The target is a DUF721 domain-containing protein from Candidatus Marinimicrobia, and the sequence used here may be just one domain of it. The site is mostly helical, with one stretch running from Glu33 to Val42 and another from Trp62 to Leu80, in the numbering of the sequence below.

Target sequence: MMKSIKGPLTALLTRLTGPRALIEHEAFHKWREVVGEKIAAVTEPEKIVSGVLYVRVRDHVWRNELMMMSGELVERYRSLMGETVVKKIKFI

Starting antibody Fv: VH: EVQLVESGGGLVQPGGSLRLSCAASGFSLINIDMSWVRQAPGKGLEWVASINLRLGTTDYADSVKGRFTISADTSKNTAYLQMNSLRAEDTAVYYCARNRPFTNVFELWGQGTLVTVSS VL: DIQMTQSPSSLSASVGDRVTITCRASQDILFYLAWYQQKPGKAPKLLIYSAKFLQSGVPSRFSGSGSGTDFTLTISSLQPEDFATYYCQQDKRFPLTFGQGTKVEIK

This is the structural model for those sequences.
């Protein structure tokens, strides 16, 4: 009884903590693949909080254009990763 | 109206040179990526060159590298393709195109200009 | 270099038919694929970008699908104005490369 309770809870916590962290880590490292070399050259992902990916734009002249593309970029993440890890992209 | 208009095509002998122009209207070339794509008579499409005006970089197909130079003059809102050491296999309709922002996809095309390389 | 192979080379179909054109990349290009339509004597026109997104002003009967190496352009109900040659193009890396084209003829 106690062994089975500890095992399932540990496995659940490991799954929730580990897979989420790994998926978020993967999303960060897939930025260049998702957006391509041209966007990656002027951006740097900073953090992901509750499915919102915050991305720093190195040259402010491009921020509005990138913001207008954000819906497309979210769809690219869904296509590449097969699930909704990135729900929204904010350019800072 | 947003458009691209190529000019400068014509008949030239092998080994000769030609400069193509691509005049943009209805939008500014500032921070725009531009490309040249060619099509030999009865054949498919072949990418030739691209210029990234945001980063100042250029890329060329191996078949034209060292012979062709892509450039732009933002004050004239015009892109150029300088073609040197022309060969018979360079005979094609040359299109200029505007890249979709942040991509290498061609969203706006000119009407094309014919270059014939023949002795 | 990434080679793009289209199939079929040509096809004939009737108005109202569903038409499918395929494109295969020699390497994984993820979703970095575009489709173009070219009518005789005219410049190409962008239809689809990033494998599945419809360019502004393109009729909704056009759709794209696929990822990785295998891609499909579908015309759900062929119209007389869809007589053209269709090209796929990868934009993942230089050199940018096109498929050889698929000619669609309307019966």

Numbering is sequential along each chain. Binder residues are marked VH or VL, and unmarked ones belong to the target. All structures and effects come from comparing computed models of the complex, and none has been measured. Each variant is built on and judged against the best design so far, which I call the template.

Once glutamate is introduced in place of VL Phe31, the predicted interaction with the target weakens sharply. In the starting design this CDR-L1 ring rests against Val34 and Arg76, whereas the variant cannot be placed on the target with confidence. Although a nearby arginine might seem to invite an acid, the position probably needs nonpolar surface. The template stays.

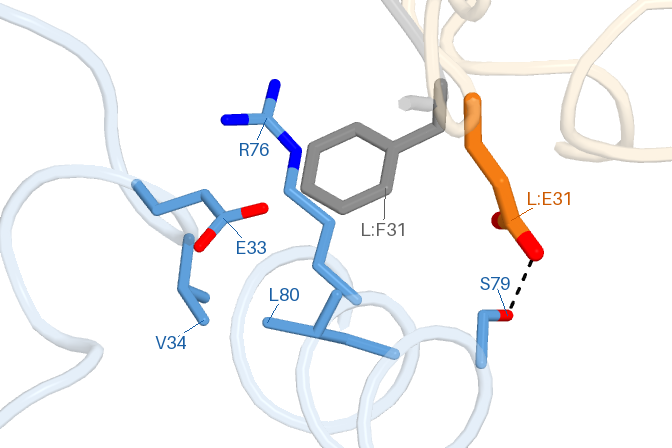
Glutamate in place of VL Phe31 near Val34 and Arg76, with the old side chain gray, the new one orange and target residues blue. Here and below, any dashes link polar atoms that lie close in one sampled model; the text follows the consensus of the predictions, so the two can differ.

If the binder takes on aspartate in place of VH Asn99, its predicted engagement with the target is about the same. The asparagine, in CDR-H3, only grazes Lys38, and the aspartate forms a salt bridge with it. That brings no clear gain, perhaps because desolvating the charge costs what the pairing returns, so the edit is not kept.

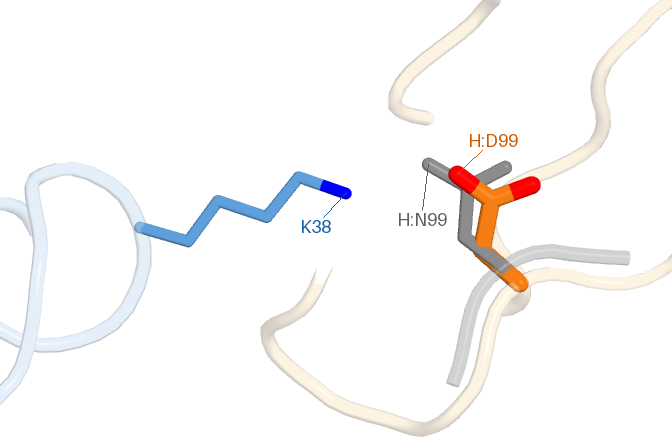
Aspartate in place of VH Asn99, shown with Lys38.

With threonine in place of VL Ser50, modelled binding appears essentially unaffected. The CDR-L2 serine hydrogen-bonds to Glu72 and Arg76. Threonine keeps the first bond and packs against Arg76 instead, while elsewhere VH Arg54 loses its salt bridge to Glu65. Either small hydroxyl side chain seems to serve, and serine remains.

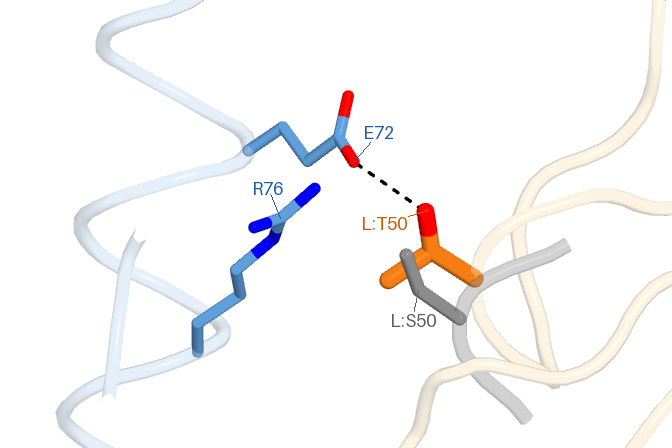
Threonine in place of VL Ser50, shown with Glu72 and Arg76.

Once leucine is introduced in place of VL Phe31, the computed interaction strengthens. Where the ring lay against Val34 and Arg76, leucine lies against Arg76 and Ser79. It keeps the nonpolar character that glutamate removed, and its smaller, more flexible shape may fit better along this helix. This variant becomes the template.

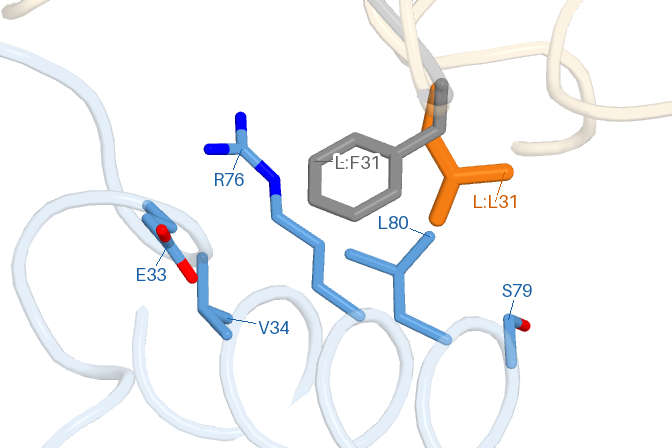
Leucine in place of VL Phe31, shown with Val34, Arg76 and Ser79.

If the binder takes on both tyrosine in place of VH Leu55 and glutamate in place of VH Phe102, its engagement will likely be severely impaired. No reliable binding mode emerges. VH Leu55 has no steady contact in the template, but VH Phe102 reaches from CDR-H3 into a pocket lined by Lys38, Ile39, Val42, Trp62, Glu65, Leu66 and Met69. I suspect the charge in that largely hydrophobic pocket, though the pair cannot be separated. Both are dropped.

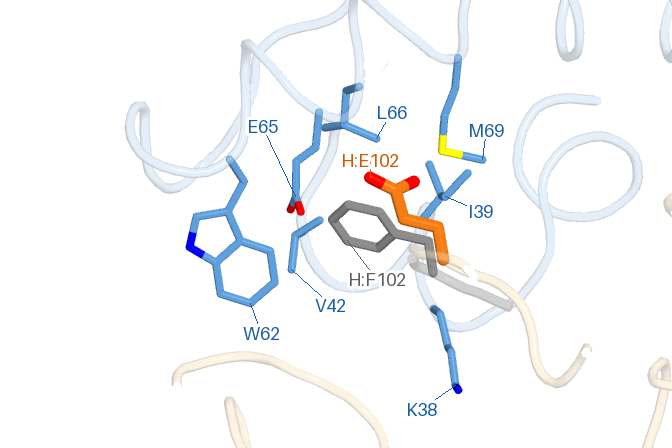
Glutamate in place of VH Phe102, laid onto the template's pose among Ile39, Trp62, Leu66 and Met69.

In the presence of lysine in place of VH Arg100 and isoleucine in place of VL Leu31, predicted binding is diminished. The CDR-H3 arginine forms a salt bridge with Glu72, while lysine finds no lasting partner. Isoleucine stays against Arg76 but trades Ser79 for Glu75. The lost bridge is a plausible cause, although this variant alone cannot apportion the effect, and neither edit is retained.

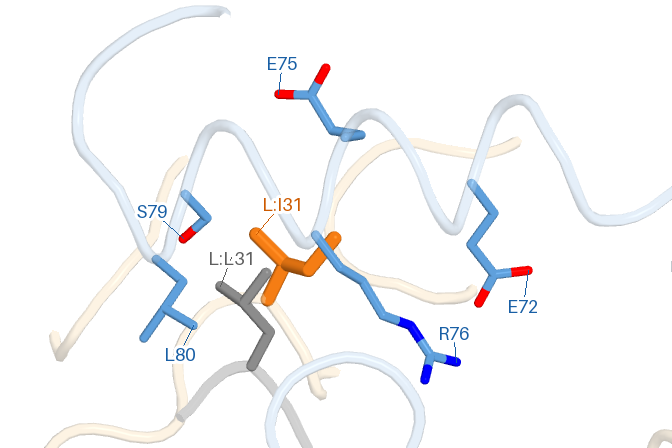
Isoleucine in place of VL Leu31, shown with Glu75, Arg76 and Ser79.

Once glycine is introduced in place of VL Tyr32, the modelled interaction weakens. In the template, this CDR-L1 tyrosine hydrogen-bonds to the backbone of Val34 and Gly36, and both bonds to and leans on Arg76. Glycine holds none of these contacts. VL Leu31 picks up Glu75, but VL Tyr49 leaves Glu72 and VL Ser50 loses its bond to Arg76, suggesting that the bulky side chain also steadies its neighbors. The template is unchanged.

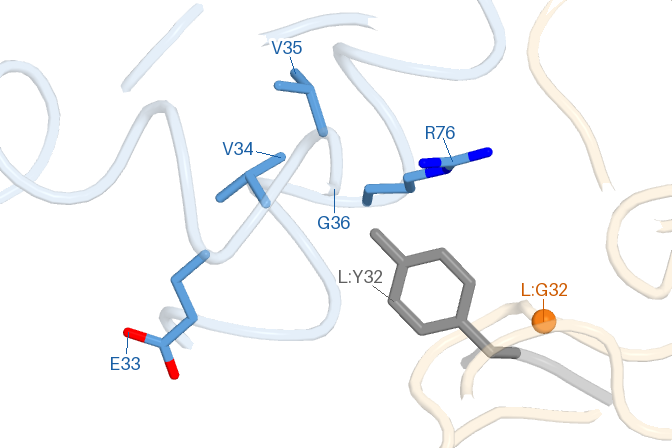
Glycine in place of VL Tyr32, shown with Val34, Gly36 and Arg76.

If the binder takes on leucine in place of VL Tyr49, its engagement is expected to suffer. This framework tyrosine, just ahead of CDR-L2, lies against Glu72, which leucine hardly reaches. The length and flat face of the ring probably matter, so tyrosine stays.

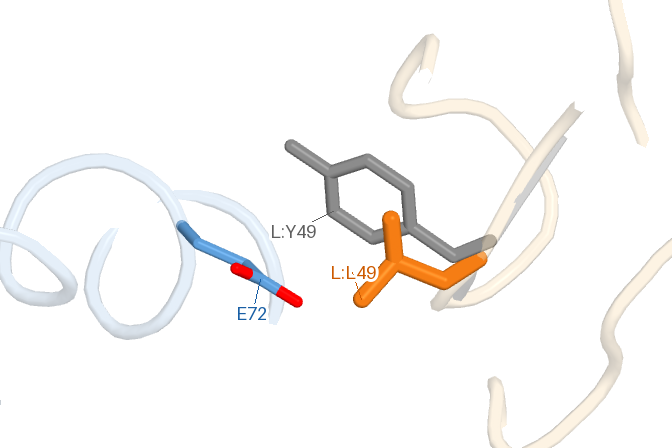
Leucine in place of VL Tyr49, shown with Glu72.

With tyrosine in place of VH Phe102, modelled binding appears greatly diminished. The phenylalanine fills the pocket around Ile39, Trp62, Leu66 and Met69, yet with just a hydroxyl added, the complex has no dependable arrangement. The pocket presumably lacks either the room or a hydrogen-bonding partner for that group, and a dislike of polar atoms would fit the glutamate variant too. Phenylalanine is retained.

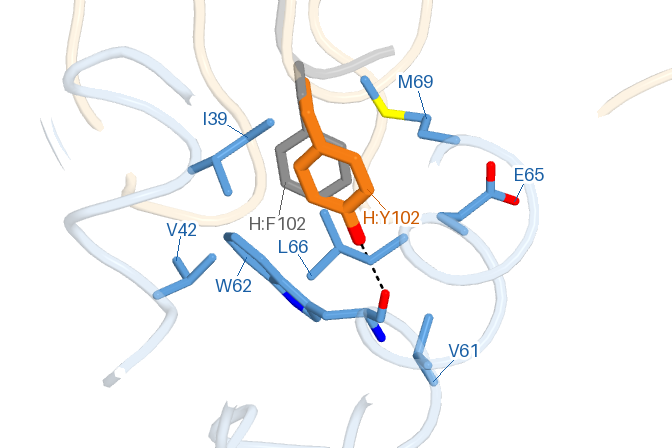
Tyrosine in place of VH Phe102, shown with Ile39, Val42, Trp62, Leu66 and Met69.

Once glycine is introduced in place of VH Pro101, together with proline in place of VH Thr103, the predicted interaction weakens drastically. These residues flank VH Phe102, the proline resting on Glu65 and the threonine making a backbone hydrogen bond with Lys38. The variant has no trustworthy docked position. Glycine loosens a backbone, while proline constrains it and removes an amide hydrogen, so either could misshape the loop tip. Neither is carried forward.

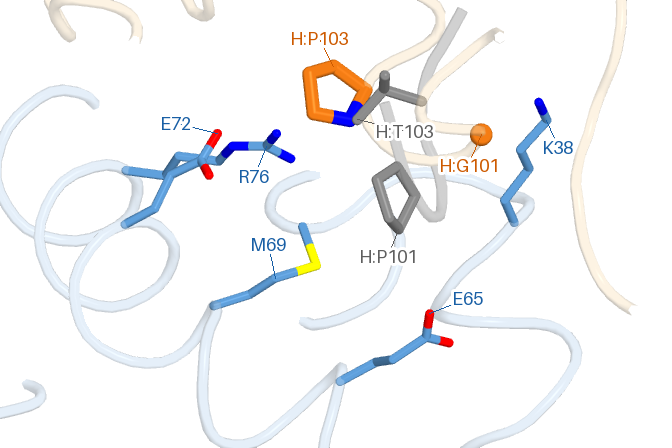
Glycine in place of VH Pro101 and proline in place of VH Thr103, laid onto the template's pose near Lys38 and Glu65.

If the binder takes on lysine in place of VH Arg100 by itself, its engagement will likely be impaired. The salt bridge to Glu72 again disappears, and VL Ser50 loses its hydrogen bond to the same glutamate. Positive charge alone seems insufficient without arginine's reach and broad guanidinium group. This edit could also account for the earlier loss alongside isoleucine, whose own effect remains unknown. Arginine stays.

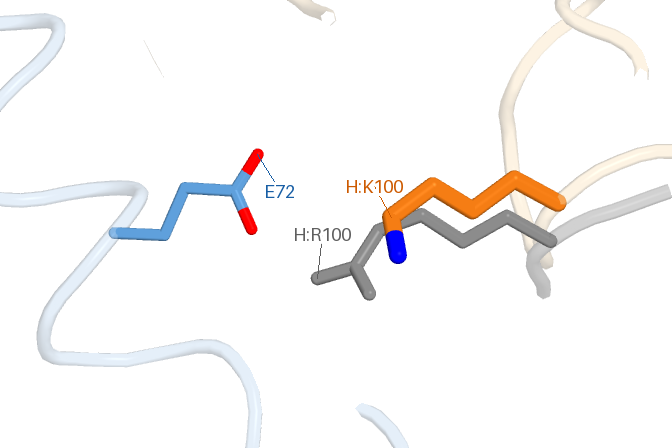
Lysine in place of VH Arg100, shown with Glu72.

In the presence of phenylalanine in place of VL Tyr32, predicted binding is enhanced. The tyrosine's hydrogen bonds to Val34, Gly36 and Arg76 go, and the ring settles against Val35 and Gly36, while VH Phe102 loses contact with Lys38. Taken with the glycine result, this suggests that the ring is what counts and that the hydroxyl does not repay its burial. The variant becomes the template.

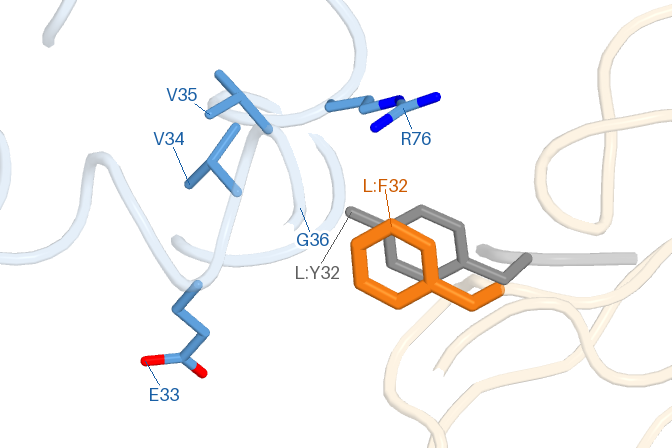
Phenylalanine in place of VL Tyr32, shown with Val34, Val35, Gly36 and Arg76.

Once tyrosine is introduced in place of VH Arg54, along with asparagine in place of VH Arg100, the computed interaction weakens greatly. VH Arg54, in CDR-H2, lies on Trp62 and pairs with Glu65. Its replacement packs against Val42, Asp59 and Trp62 and hydrogen-bonds to the latter two. The asparagine gives up Glu72 for a backbone hydrogen bond with Lys38, and VH Pro101 gains such a bond as VH Asn104 loses its own hydrogen bond to that lysine. The new contacts apparently cannot make up for the lost salt bridges, though the share of each edit is unresolved. Both are discarded.

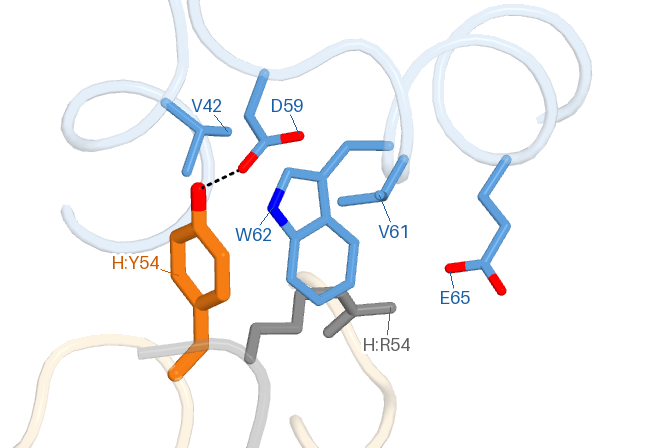
Tyrosine in place of VH Arg54, shown with Val42, Asp59, Trp62 and Glu65.

If the binder takes on histidine in place of VL Lys52, its engagement will likely be preserved. The CDR-L2 lysine hydrogen-bonds to Ser79, which histidine only brushes. That bond seems to contribute little, but with nothing gained the template keeps lysine.

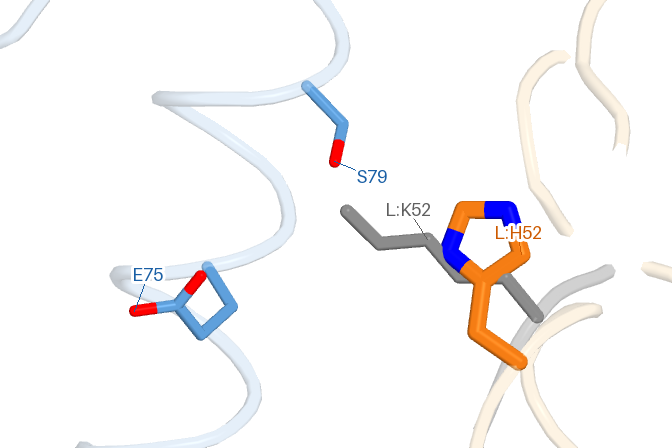
Histidine in place of VL Lys52, shown with Glu75 and Ser79.

With leucine in place of VL Phe53, modelled binding appears diminished. The CDR-L2 ring spans Glu72 and Glu75, whereas leucine covers only Glu72. Glutamates offer methylene groups to pack against, and a broad ring probably uses that surface better. The edit is set aside.

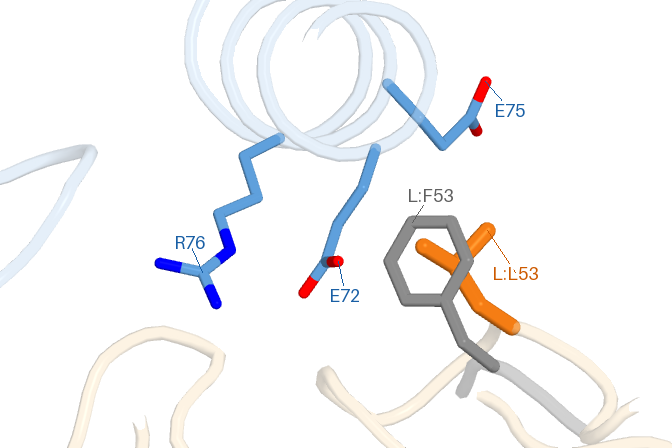
Leucine in place of VL Phe53, shown with Glu72 and Glu75.

Once histidine is introduced in place of VL Leu31, the predicted interaction weakens. In the current template, leucine sits against Arg76 and Leu80. Histidine keeps Arg76 and adds a hydrogen bond to the backbone of Val34, but leaves Leu80. As with glutamate, polarity seems a poor exchange for nonpolar packing here, and leucine remains.

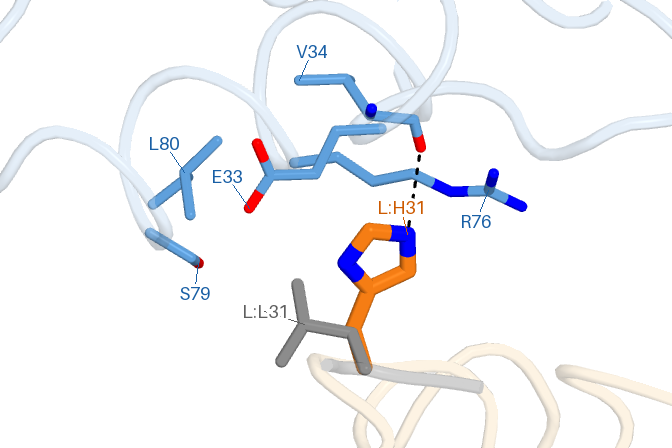
Histidine in place of VL Leu31, shown with Val34, Arg76 and Leu80.

If the binder takes on serine in place of VH Asn52 and glutamate in place of VH Asn99, its engagement will likely be enhanced. Both asparagines only skim Lys38. The serine, in CDR-H2, makes no steady contact, while the glutamate forms a salt bridge with the lysine. VH Leu55 and VH Phe102 now pack on Lys38 and VL Lys52 on Glu75, although VH Asn104 loses its hydrogen bond to Lys38. Aspartate made the same bridge without benefit, so the gain may reflect glutamate's longer reach, room freed by serine, or both. The pair is carried forward.

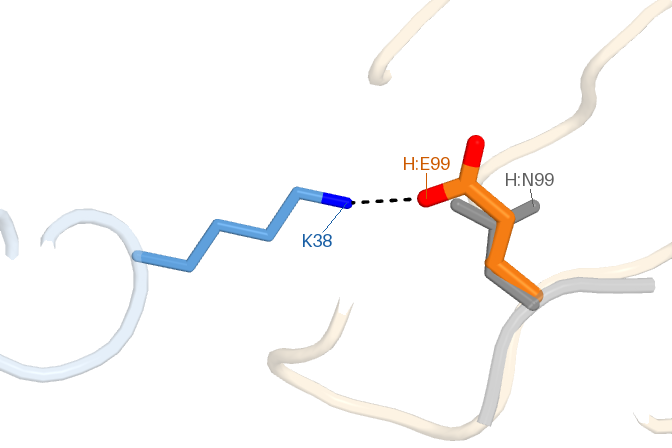
Glutamate in place of VH Asn99, shown with Lys38.

That variant is the best design overall, combining VH Ser52, VH Glu99, VL Leu31 and VL Phe32. It is predicted to bind far better than the starting Fv, with moderate confidence in the modelled interface.

Final sequence: VH: EVQLVESGGGLVQPGGSLRLSCAASGFSLINIDMSWVRQAPGKGLEWVASISLRLGTTDYADSVKGRFTISADTSKNTAYLQMNSLRAEDTAVYYCARERPFTNVFELWGQGTLVTVSS VL: DIQMTQSPSSLSASVGDRVTITCRASQDILLFLAWYQQKPGKAPKLLIYSAKFLQSGVPSRFSGSGSGTDFTLTISSLQPEDFATYYCQQDKRFPLTFGQGTKVEIK

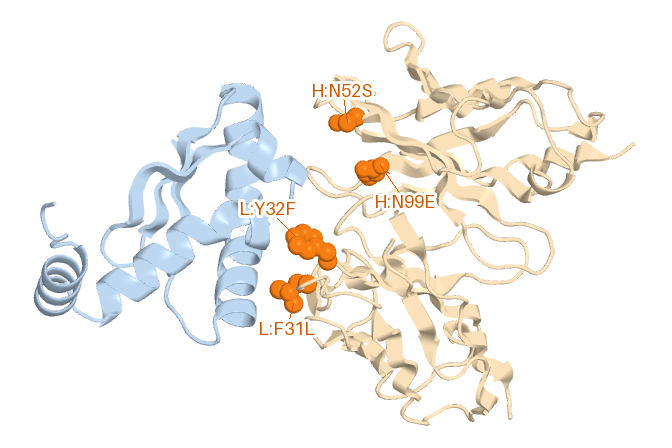
The whole final complex, with the target pale blue, the binder pale orange and the side chains that differ from the start as orange spheres.

For this target, the predictions favor phenylalanine at VH 102, seated in the pocket around Ile39, Trp62, Leu66 and Met69, with the flanking VH Pro101 and VH Thr103 left intact. Around that anchor they favor matched charges: arginine at VH 100 for Glu72 and, on less direct evidence, arginine at VH 54 for Glu65. Lys38 pairs with VH Asp33 and VH Glu99, the latter supported only in combination with VH Ser52.

On VL, the models prefer shape and packing: leucine at 31 against Arg76 and Leu80, phenylalanine at 32 over Val35 and Gly36, and aromatic rings at 49 and 53 along Glu72 and Glu75. VL 50 accepts serine or threonine, and VL 52 lysine or histidine. They argue against polar groups at VH 102 or VL 31, lysine as a stand-in for VH Arg100, and removing the rings at VL 32, 49 or 53. An added hydrogen bond or salt bridge does not by itself improve predicted binding.